The target is NADPH-dependent 7-cyano-7-deazaguanine reductase from Campylobacter.

Target sequence: MRYGEKEIKEFDVENMEVWPNDAKNDYVIKITLPEFMCCCPRSGYPDFATIYLEYIPNKLVVELKAIKLYINTFMYRNVSHEASINEIYNTLKEKLDPKWIKVVGDFNPRGNVHTVIECRSDLVVPQ

Starting minibinder: QDFESPEAMKEYLKREARRLKREGAPAEDYIRLLRRFHRAFGYDPEADEVMHELFQFIEELLAQ

Predicted structure:
């Protein structure tokens, strides 16, 4: 079993700690998670990123240790840049049910390629 | 701190990983070590095997 695999497999998104949002104003929460890692599906080489989470809460605010533990579950995951950020976006959107959410994965360059993946709840695909 | 080779940096980072284990450091500290190696040698495909060796070492260290 790989390092942290038991703790990672035992992390359950259903148990991600959240708190009530009692504020009367709309506001933006901005969270930077600078130590994201996943693994290249083809080679297993580590892919590193900074995750930028921004959201306007509805009823729920995520606890900061819980979000950190969640992103650490990707450390041994074989997953593409696009798939990892889309999974994080969809998971947090569902868990927090925010008025608005954006997740950006800003990946460290490899092979002279720099990838930034941005998911937003207000993204409109032109016709 | 400049390292002459990927192997030299790997040996240094292995010592740092052992220190982190003694200190009970969280996962992000180990990710940071791996990221340092990537920043120094990630553009050199000949260093990819050394990165895999470092990653394997950290995995085995933490399984003890």
């Amino acid at each position: 079993m790989r390092y942290g695999e038991k703790e990672i497999k035992e992390f359950d998104v259903e148990n991600m700690e959240v708190w009530p949002n009692d504020a009367k104003n709309d506001y933006v929460i901005k969270i930077t998670l600078p130590e994201f890692m996943c693994c290249c599906p083809r080679s297993g080489y580590p892919d590193f990123a900074t995750i930028y989470l921004e959201y306007i809460p509805n009823k729920l605010v995520v606890e900061l240790k819980a979000i950190k533990l969640y992103i650490n579950t990707f450390m041994y995951r074989n997953v593409s840049h696009e798939a990892s950020i889309n999974e994080i976006y969809n998971t947090l959107k569902e868990k927090l049910d925010p008025k608005w959410i954006k997740v950006v994965g800003d990946f460290n360059p490899r092979g002279n390629v720099h990838t930034v993946i941005e998911c937003r709840s207000d993204l409109v695909v032109p016709q | 701190q400049d390292f002459e080779s990927p192997e030299a940096m790997k040996e240094y980072l292995k010592r740092e990983a052992r220190r982190l284990k003694r200190e009970g450091a969280p996962a992000e500290d180990y990710i940071r070590l791996l990221r340092r190696f990537h920043r120094a040698f990630g553009y050199d495909p000949e260093a990819d095997e050394v990165m895999h060796e470092l990653f394997q070492f950290i995995e085995e260290l933490l399984a003890q």

Nothing here was measured: every structure and every effect on binding is a prediction.

The first variant made the changes H52M and L62R, both in the binder's third helix. His52 had packed against the target's Gly44 and Tyr45, while Leu62 only grazed its Tyr3. The predicted effect on binding was an improvement, and both changes entered the template, the best design so far. Met52 kept the same partners. Arg62, though near the target's positive Arg2, formed a salt bridge with its Glu5 and a hydrogen bond with its Tyr76. Those polar contacts may explain the gain, but neither change was tested alone.

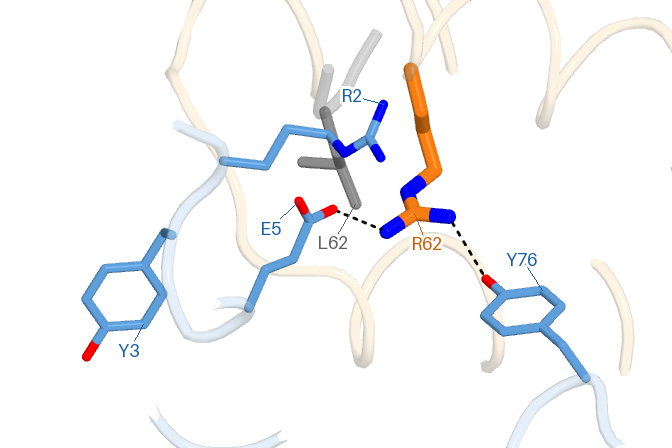
L62R beside target Arg2, Tyr3, Glu5 and Tyr76, with the old side chain gray, the new one orange and the target's residues blue. The close-ups each come from a single predicted structure, whose polar contacts are dashed; the description keeps to bonds found in a majority of the models.

Next came D48L and R62E. Asp48, also in the third helix, had rested on target Tyr45 and paired with target Arg110, while Arg62 held its new polar contacts. With these changes, the target was expected to find the binder a looser partner. Glu62 paired with target Arg2 but gave up Glu5 and Tyr76, and Leu48 could pack against Arg110 but not match its charge. Relieving the repulsion from Arg2 apparently did not cover the losses.

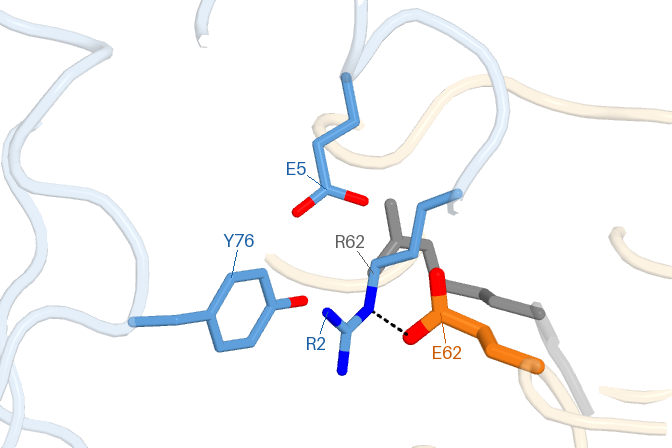
R62E with target Arg2, Glu5 and Tyr76.

L34V and M52E altered a second-helix leucine lying on target Phe48 and the methionine on target Gly44 and Tyr45. This was probably a far worse binder. No reliable complex emerged, so contacts cannot explain it, though valine shortens a hydrophobic contact and glutamate brings charge to an uncharged patch.

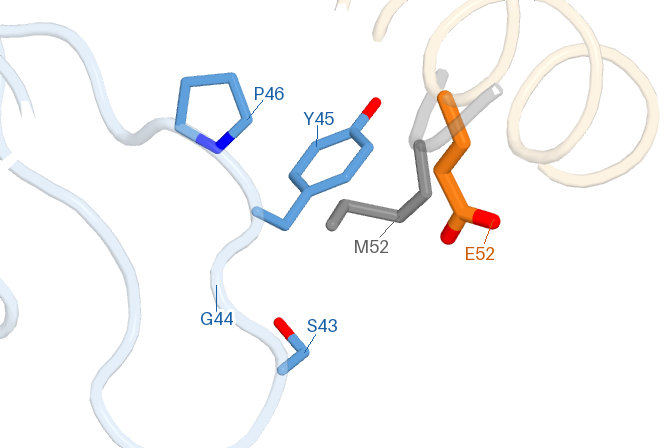
M52E with target Ser43, Gly44, Tyr45 and Pro46.

R35Y and H38Y both fell in the second helix. Arg35 had hydrogen-bonded to the target's Pro34 backbone and touched its Glu35 and Phe48; His38 had bonded to its Tyr45 and Pro109 backbone. The pair rendered the binder less potent in the prediction. Both tyrosines met target Phe48 and Asn108, but the bonds to Pro34 and Tyr45 vanished, suggesting that large rings fit this polar network poorly.

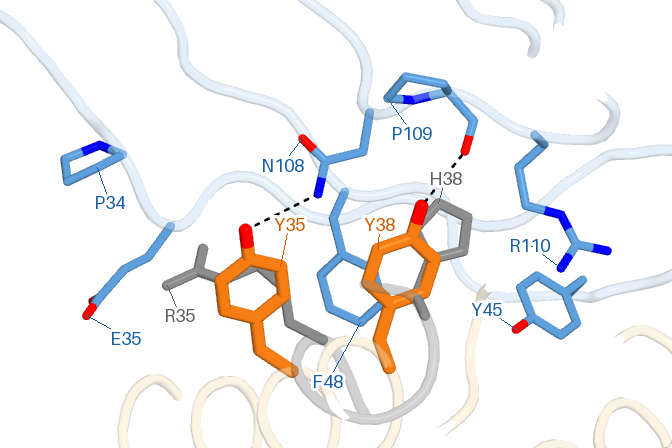
H38Y and R35Y with target Pro34, Glu35, Tyr45, Phe48, Asn108, Pro109 and Arg110.

P26I changed a loop proline that brushed target Tyr3, and R35H replaced the arginine reaching target Pro34. The computed result was unfavorable. Ile26 remained peripheral, while His35 hydrogen-bonded to target Glu35 and Asn108 but lost Pro34. Arginine's reach may matter here.

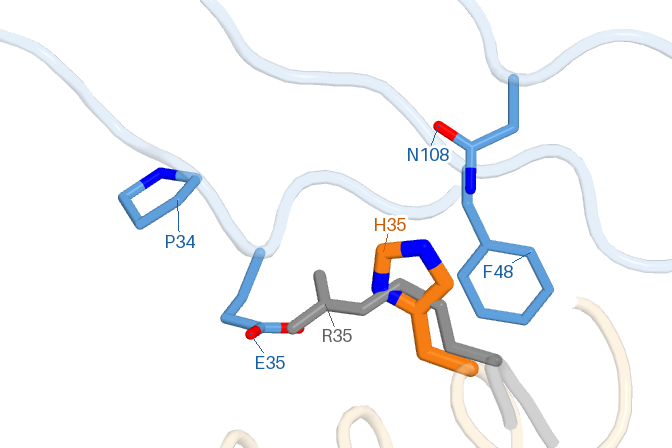
R35H with target Pro34, Glu35, Phe48 and Asn108.

D48Y and F55W enlarged the aspartate paired with target Arg110 and a third-helix phenylalanine nestled among target Met37, Cys39, Pro46 and Tyr76. The modelled effect was a reduction in binding. Tyr48 exchanged its salt bridge for hydrogen bonds to target Ser43, and Trp55 kept the old partners while adding target Arg2. The contacts offer no clear explanation, although tryptophan may crowd the site.

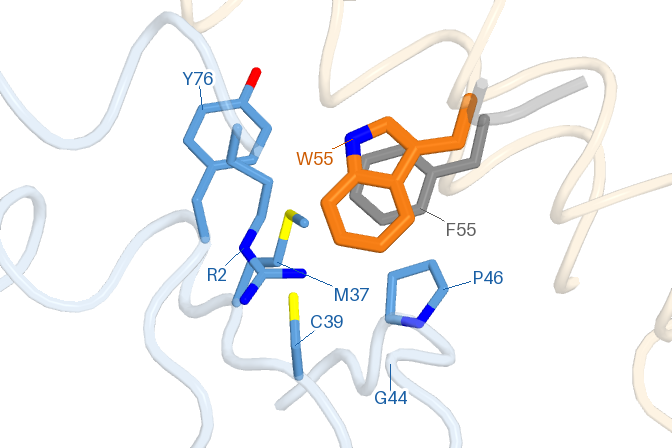
F55W with target Arg2, Met37, Cys39, Gly44, Pro46 and Tyr76.

Y43D replaced a loop tyrosine that skimmed target Gly111 and Asn112, while F55Y added a hydroxyl to the nestled ring. The binder was predicted to become a looser partner. Asp43 bonded to the target's Asn112 backbone, but Tyr55 lost target Cys39 and Tyr76. A hydroxyl may be hard to accommodate in that largely nonpolar spot.

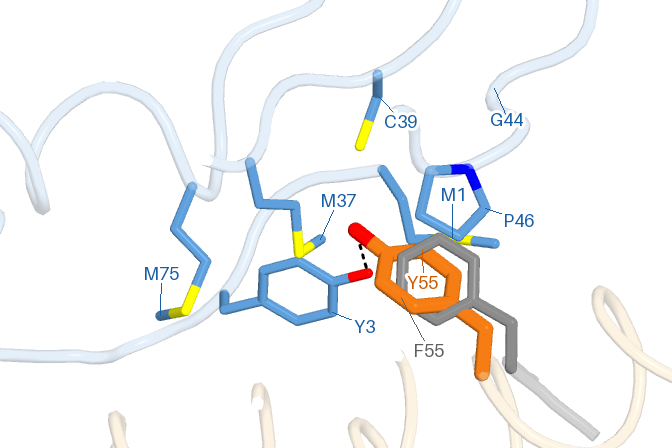
F55Y with target Met1, Tyr3, Met37, Cys39, Gly44, Pro46 and Met75.

R39E and D48K reversed the charges of Arg39, a second-helix residue without a lasting target contact, and Asp48, the partner of target Arg110. This was probably neutral for binding, and the template stayed. Glu39 hardly reached target Asn108, while Lys48 still lay on target Tyr45 despite the like charge of Arg110. The salt bridge thus seemed dispensable, unless Glu39 compensated.

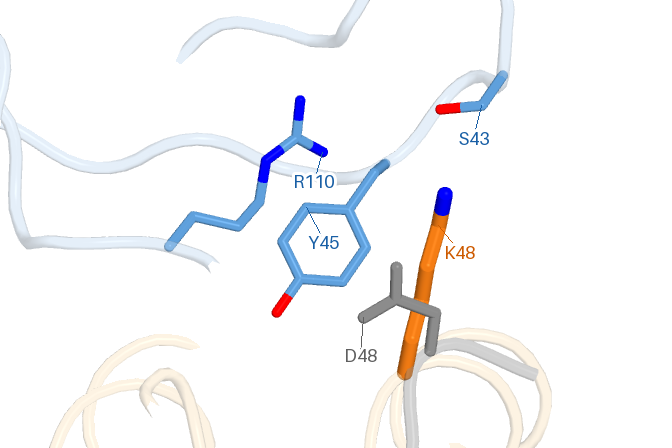
D48K with target Ser43, Tyr45 and Arg110.

M51N and A63M changed two third-helix residues: a methionine packed on target Tyr45 and Pro46, and an alanine just touching target Arg2. They rendered the binder far less potent in the model, with no dependable placement on the target. Putting a short, polar asparagine on a hydrophobic surface is a plausible cause, but there were no contacts to check.

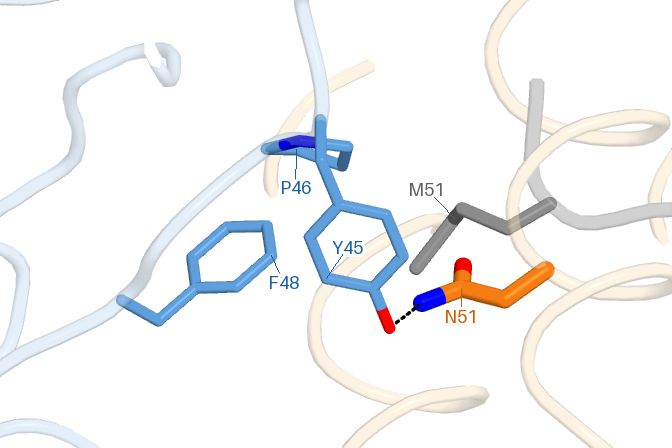
M51N with target Tyr45, Pro46 and Phe48.

Y43D returned alongside E59M. Tyr43 had only skimmed the target, whereas Glu59, in the third helix, had packed against and hydrogen-bonded to target Tyr76. The prediction was strongly favorable, and both changes joined the template. Asp43 made no persistent contact, while Met59 packed against target Tyr3 as well as Tyr76. The binder's Ala27 and Glu28 also regained contacts with target Asn72, Glu35 and Lys68. A flexible, nonpolar methionine plausibly suits aromatic rings better than glutamate does, though its contribution was not isolated.

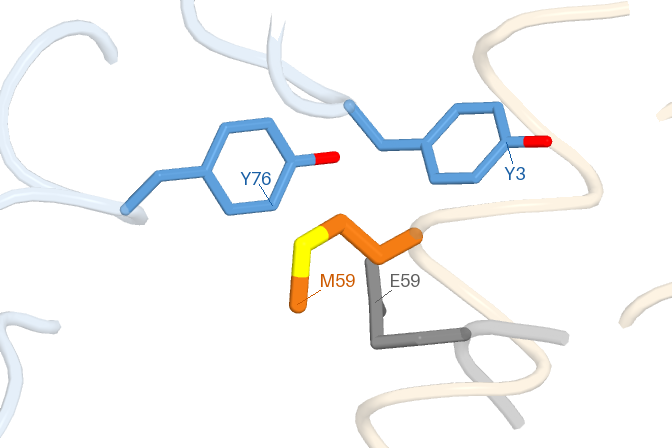
E59M with target Tyr3 and Tyr76.

D48S and R62K followed. In the new template, Asp48 still met target Tyr45 and Arg110, while Arg62 paired with target Glu7 and bonded to Tyr76. The predicted effect was weaker binding. Both replacements made only glancing contact. Lysine kept the charge, so arginine's length and broad hydrogen-bonding tip may be what counts.

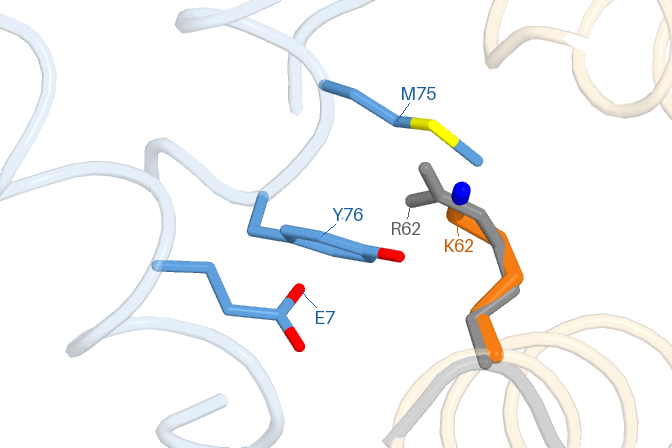
R62K with target Glu7, Met75 and Tyr76.

H38L and F55H replaced the histidine bonded to target Tyr45 and Pro109 and the phenylalanine beside target Met37. The target was expected to find this a much looser partner. Leu38 kept target Phe48 but could not form the side-chain hydrogen bonds, and His55 lost target Met37 and Tyr76. Each site probably received the wrong polarity.

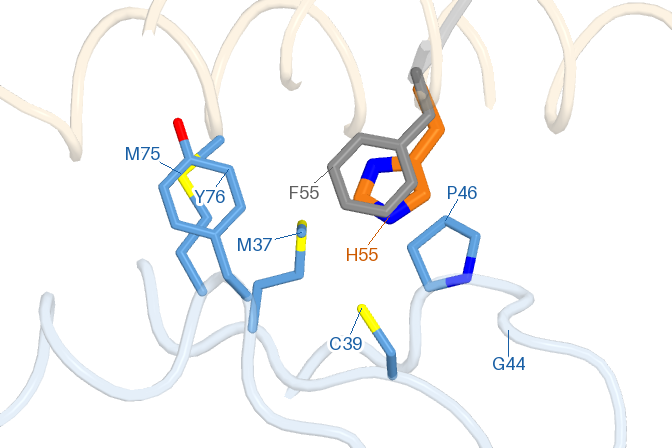
F55H with target Met37, Cys39, Gly44, Pro46, Met75 and Tyr76.

F55Q and R62S changed two residues that both contacted target Tyr76. The result was probably a worse binder. Gln55 bonded to the target's Gly44 backbone but retained only Pro46 of its packing partners, and Ser62 lost target Glu7. The added hydrogen bonding seemed a poor trade for the ring and the salt bridge.

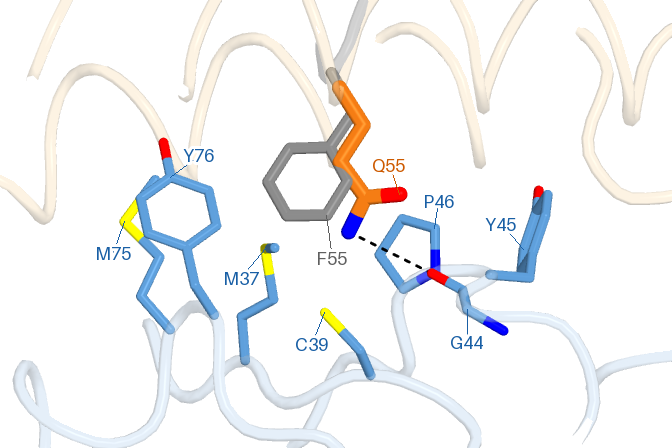
F55Q with target Met37, Cys39, Gly44, Tyr45, Pro46, Met75 and Tyr76.

I31A and R35L altered the second helix. Ile31 had packed against target Glu35, Met37, Phe48 and Met75, while Arg35 bonded to target Pro34 and now paired with Glu35. The changes rendered the binder far less potent by prediction. Ala31 kept only Met75 of those partners, Leu35 kept only Phe48, and the binder shifted on the target. Together, the original side chains likely held this helix in place.

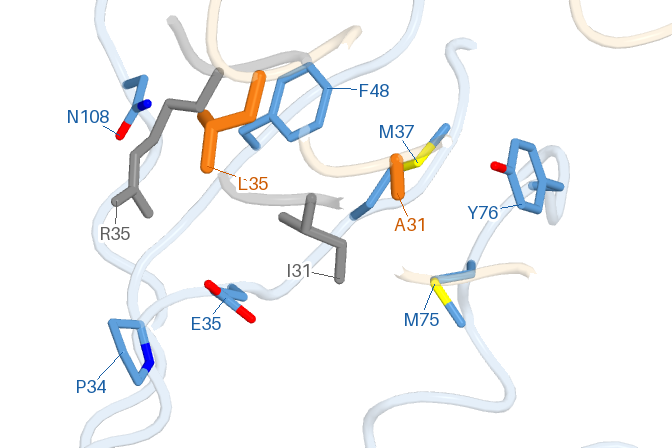
I31A and R35L with target Pro34, Glu35, Met37, Phe48, Met75, Tyr76 and Asn108.

L34W and R35T changed the leucine on target Met37 and Phe48 and the neighboring arginine. The computed result was strongly unfavorable, with no trustworthy complex to inspect. Tryptophan may have been too bulky, or threonine too short to reach target Pro34 and Glu35.

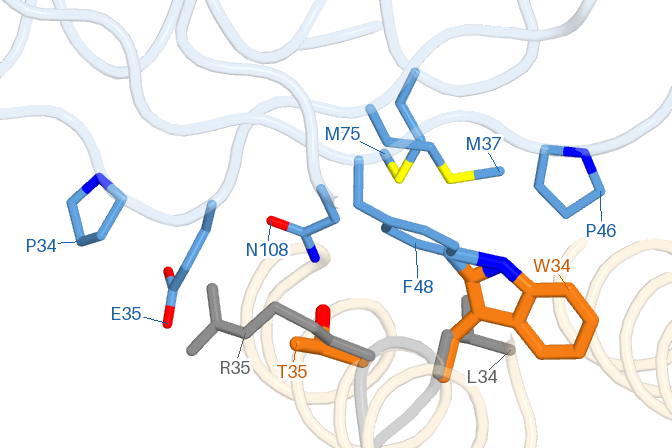
L34W and R35T with target Pro34, Glu35, Met37, Pro46, Phe48, Met75 and Asn108.

Y30A removed a second-helix ring that brushed target Met75, and D48E lengthened the acid facing target Arg110. The predicted effect was a large reduction in binding, again without a convincing complex. The old contacts hardly explain this. Since position 48 had tolerated lysine, Tyr30 may have been supporting the binder's own fold.

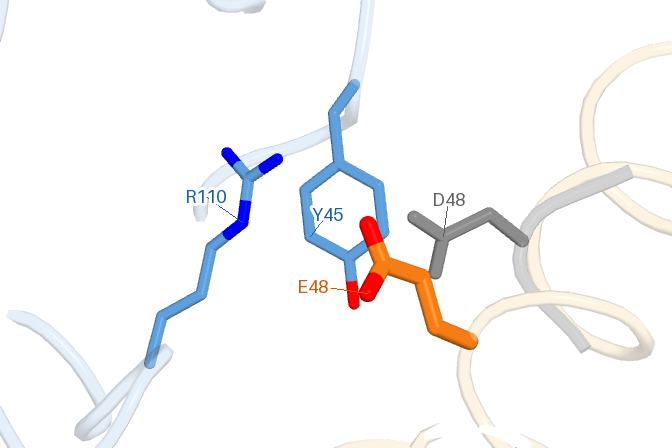
D48E with target Tyr45 and Arg110.

M52I and M59F replaced the methionines lying on target Gly44 and Tyr45 and on target Tyr3 and Tyr76. The binder was modelled as a much looser partner. Ile52 only grazed target Ser43 and Tyr45, and Phe59 lost Tyr3. Both remained hydrophobic, so shape probably mattered: neither a branched chain nor a rigid ring bends like methionine.

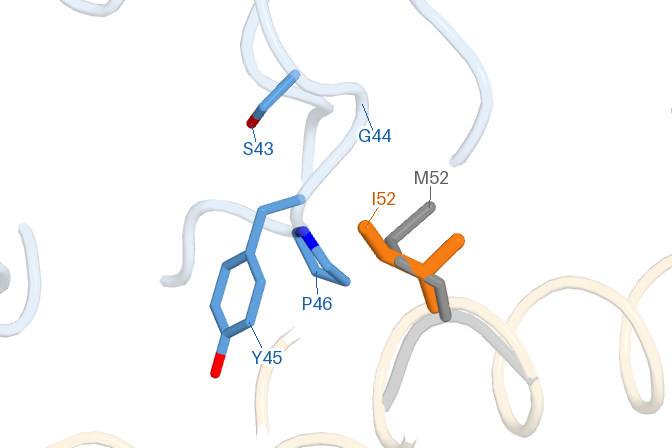
M52I with target Ser43, Gly44, Tyr45 and Pro46.

R32Y and R62I replaced arginines that formed salt bridges with target Glu35, from the second helix, and target Glu7, from the third. This was probably a weaker binder. Tyr32 still packed on Glu35, while Ile62 made only fleeting contacts. Both salt bridges disappeared, suggesting that these acidic sites prefer a charged partner.

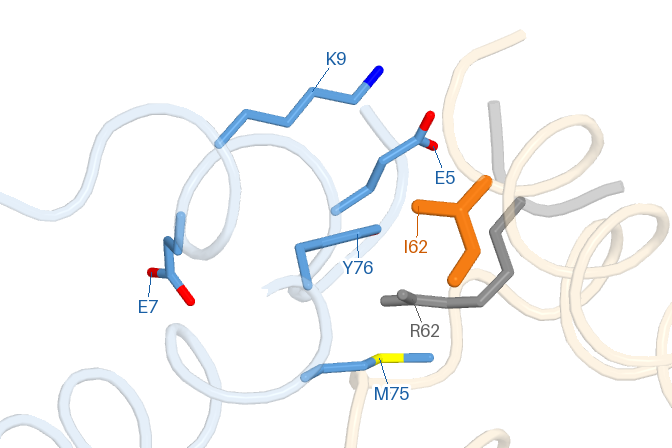
R62I with target Glu5, Glu7, Lys9, Met75 and Tyr76.

R39K and M59I changed an arginine at the fringe of target Asn108 and the methionine on target Tyr3 and Tyr76. They left predicted potency about the same, and the template was kept. Lys39 stayed peripheral, and Ile59 held Tyr76 but lost Tyr3, while the binder's Lys21 gained a salt bridge with target Glu5. Nonpolar packing on Tyr76 may suffice, or the new bridge may have offset a loss.

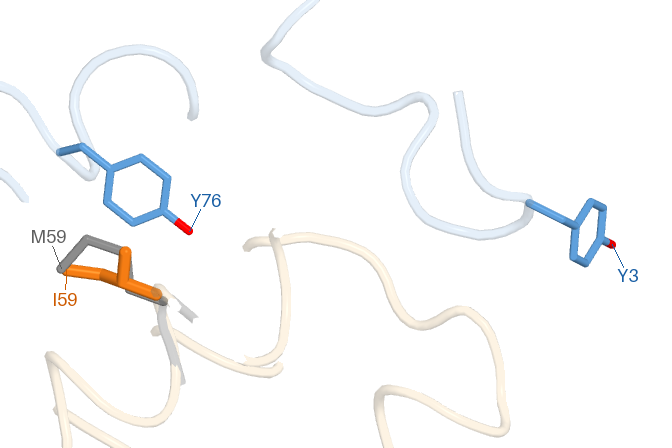
M59I with target Tyr3 and Tyr76.

The best design carried Y43D, H52M, E59M and L62R, and was predicted to bind far better than the starting one.

Final sequence: QDFESPEAMKEYLKREARRLKREGAPAEDYIRLLRRFHRAFGDDPEADEVMMELFQFIMELRAQ

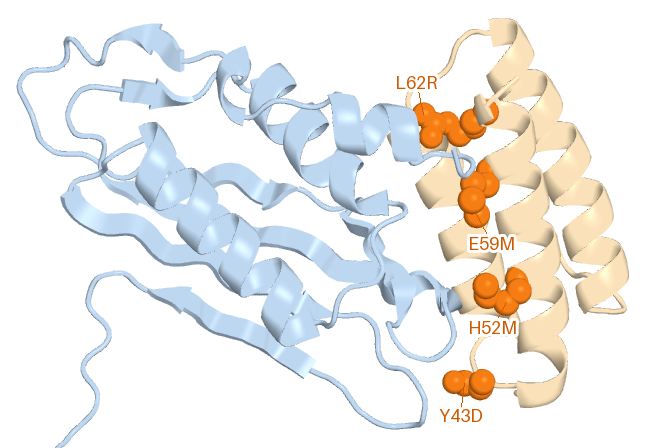
The final complex, with the target pale blue, the binder pale orange and the changed side chains as orange spheres.

For this target, the predictions favor a hydrophobic center supplied by the binder's second and third helices. Ile31 and Leu34 cover target Met37 and Phe48, Met51 and Met52 lie along target Tyr45, and Phe55 sits among target Met37, Cys39, Pro46 and Tyr76. Position 59 favors methionine, or possibly isoleucine, against target Tyr76.

Around that center, the predictions favor specific polar partners: Glu28 for target Lys68, Arg32 and Arg35 for target Glu35, His38 for target Tyr45 and Pro109, and Arg62 for target Glu7 and Tyr76. Position 39 looks permissive, and the salt bridge at 48 may be optional. Because changes came in pairs, individual preferences remain inferences, but the models argue against shrinking the central side chains or making them polar, enlarging Leu34 or Phe55, replacing Arg35 or Arg62, and stripping the ring from Tyr30.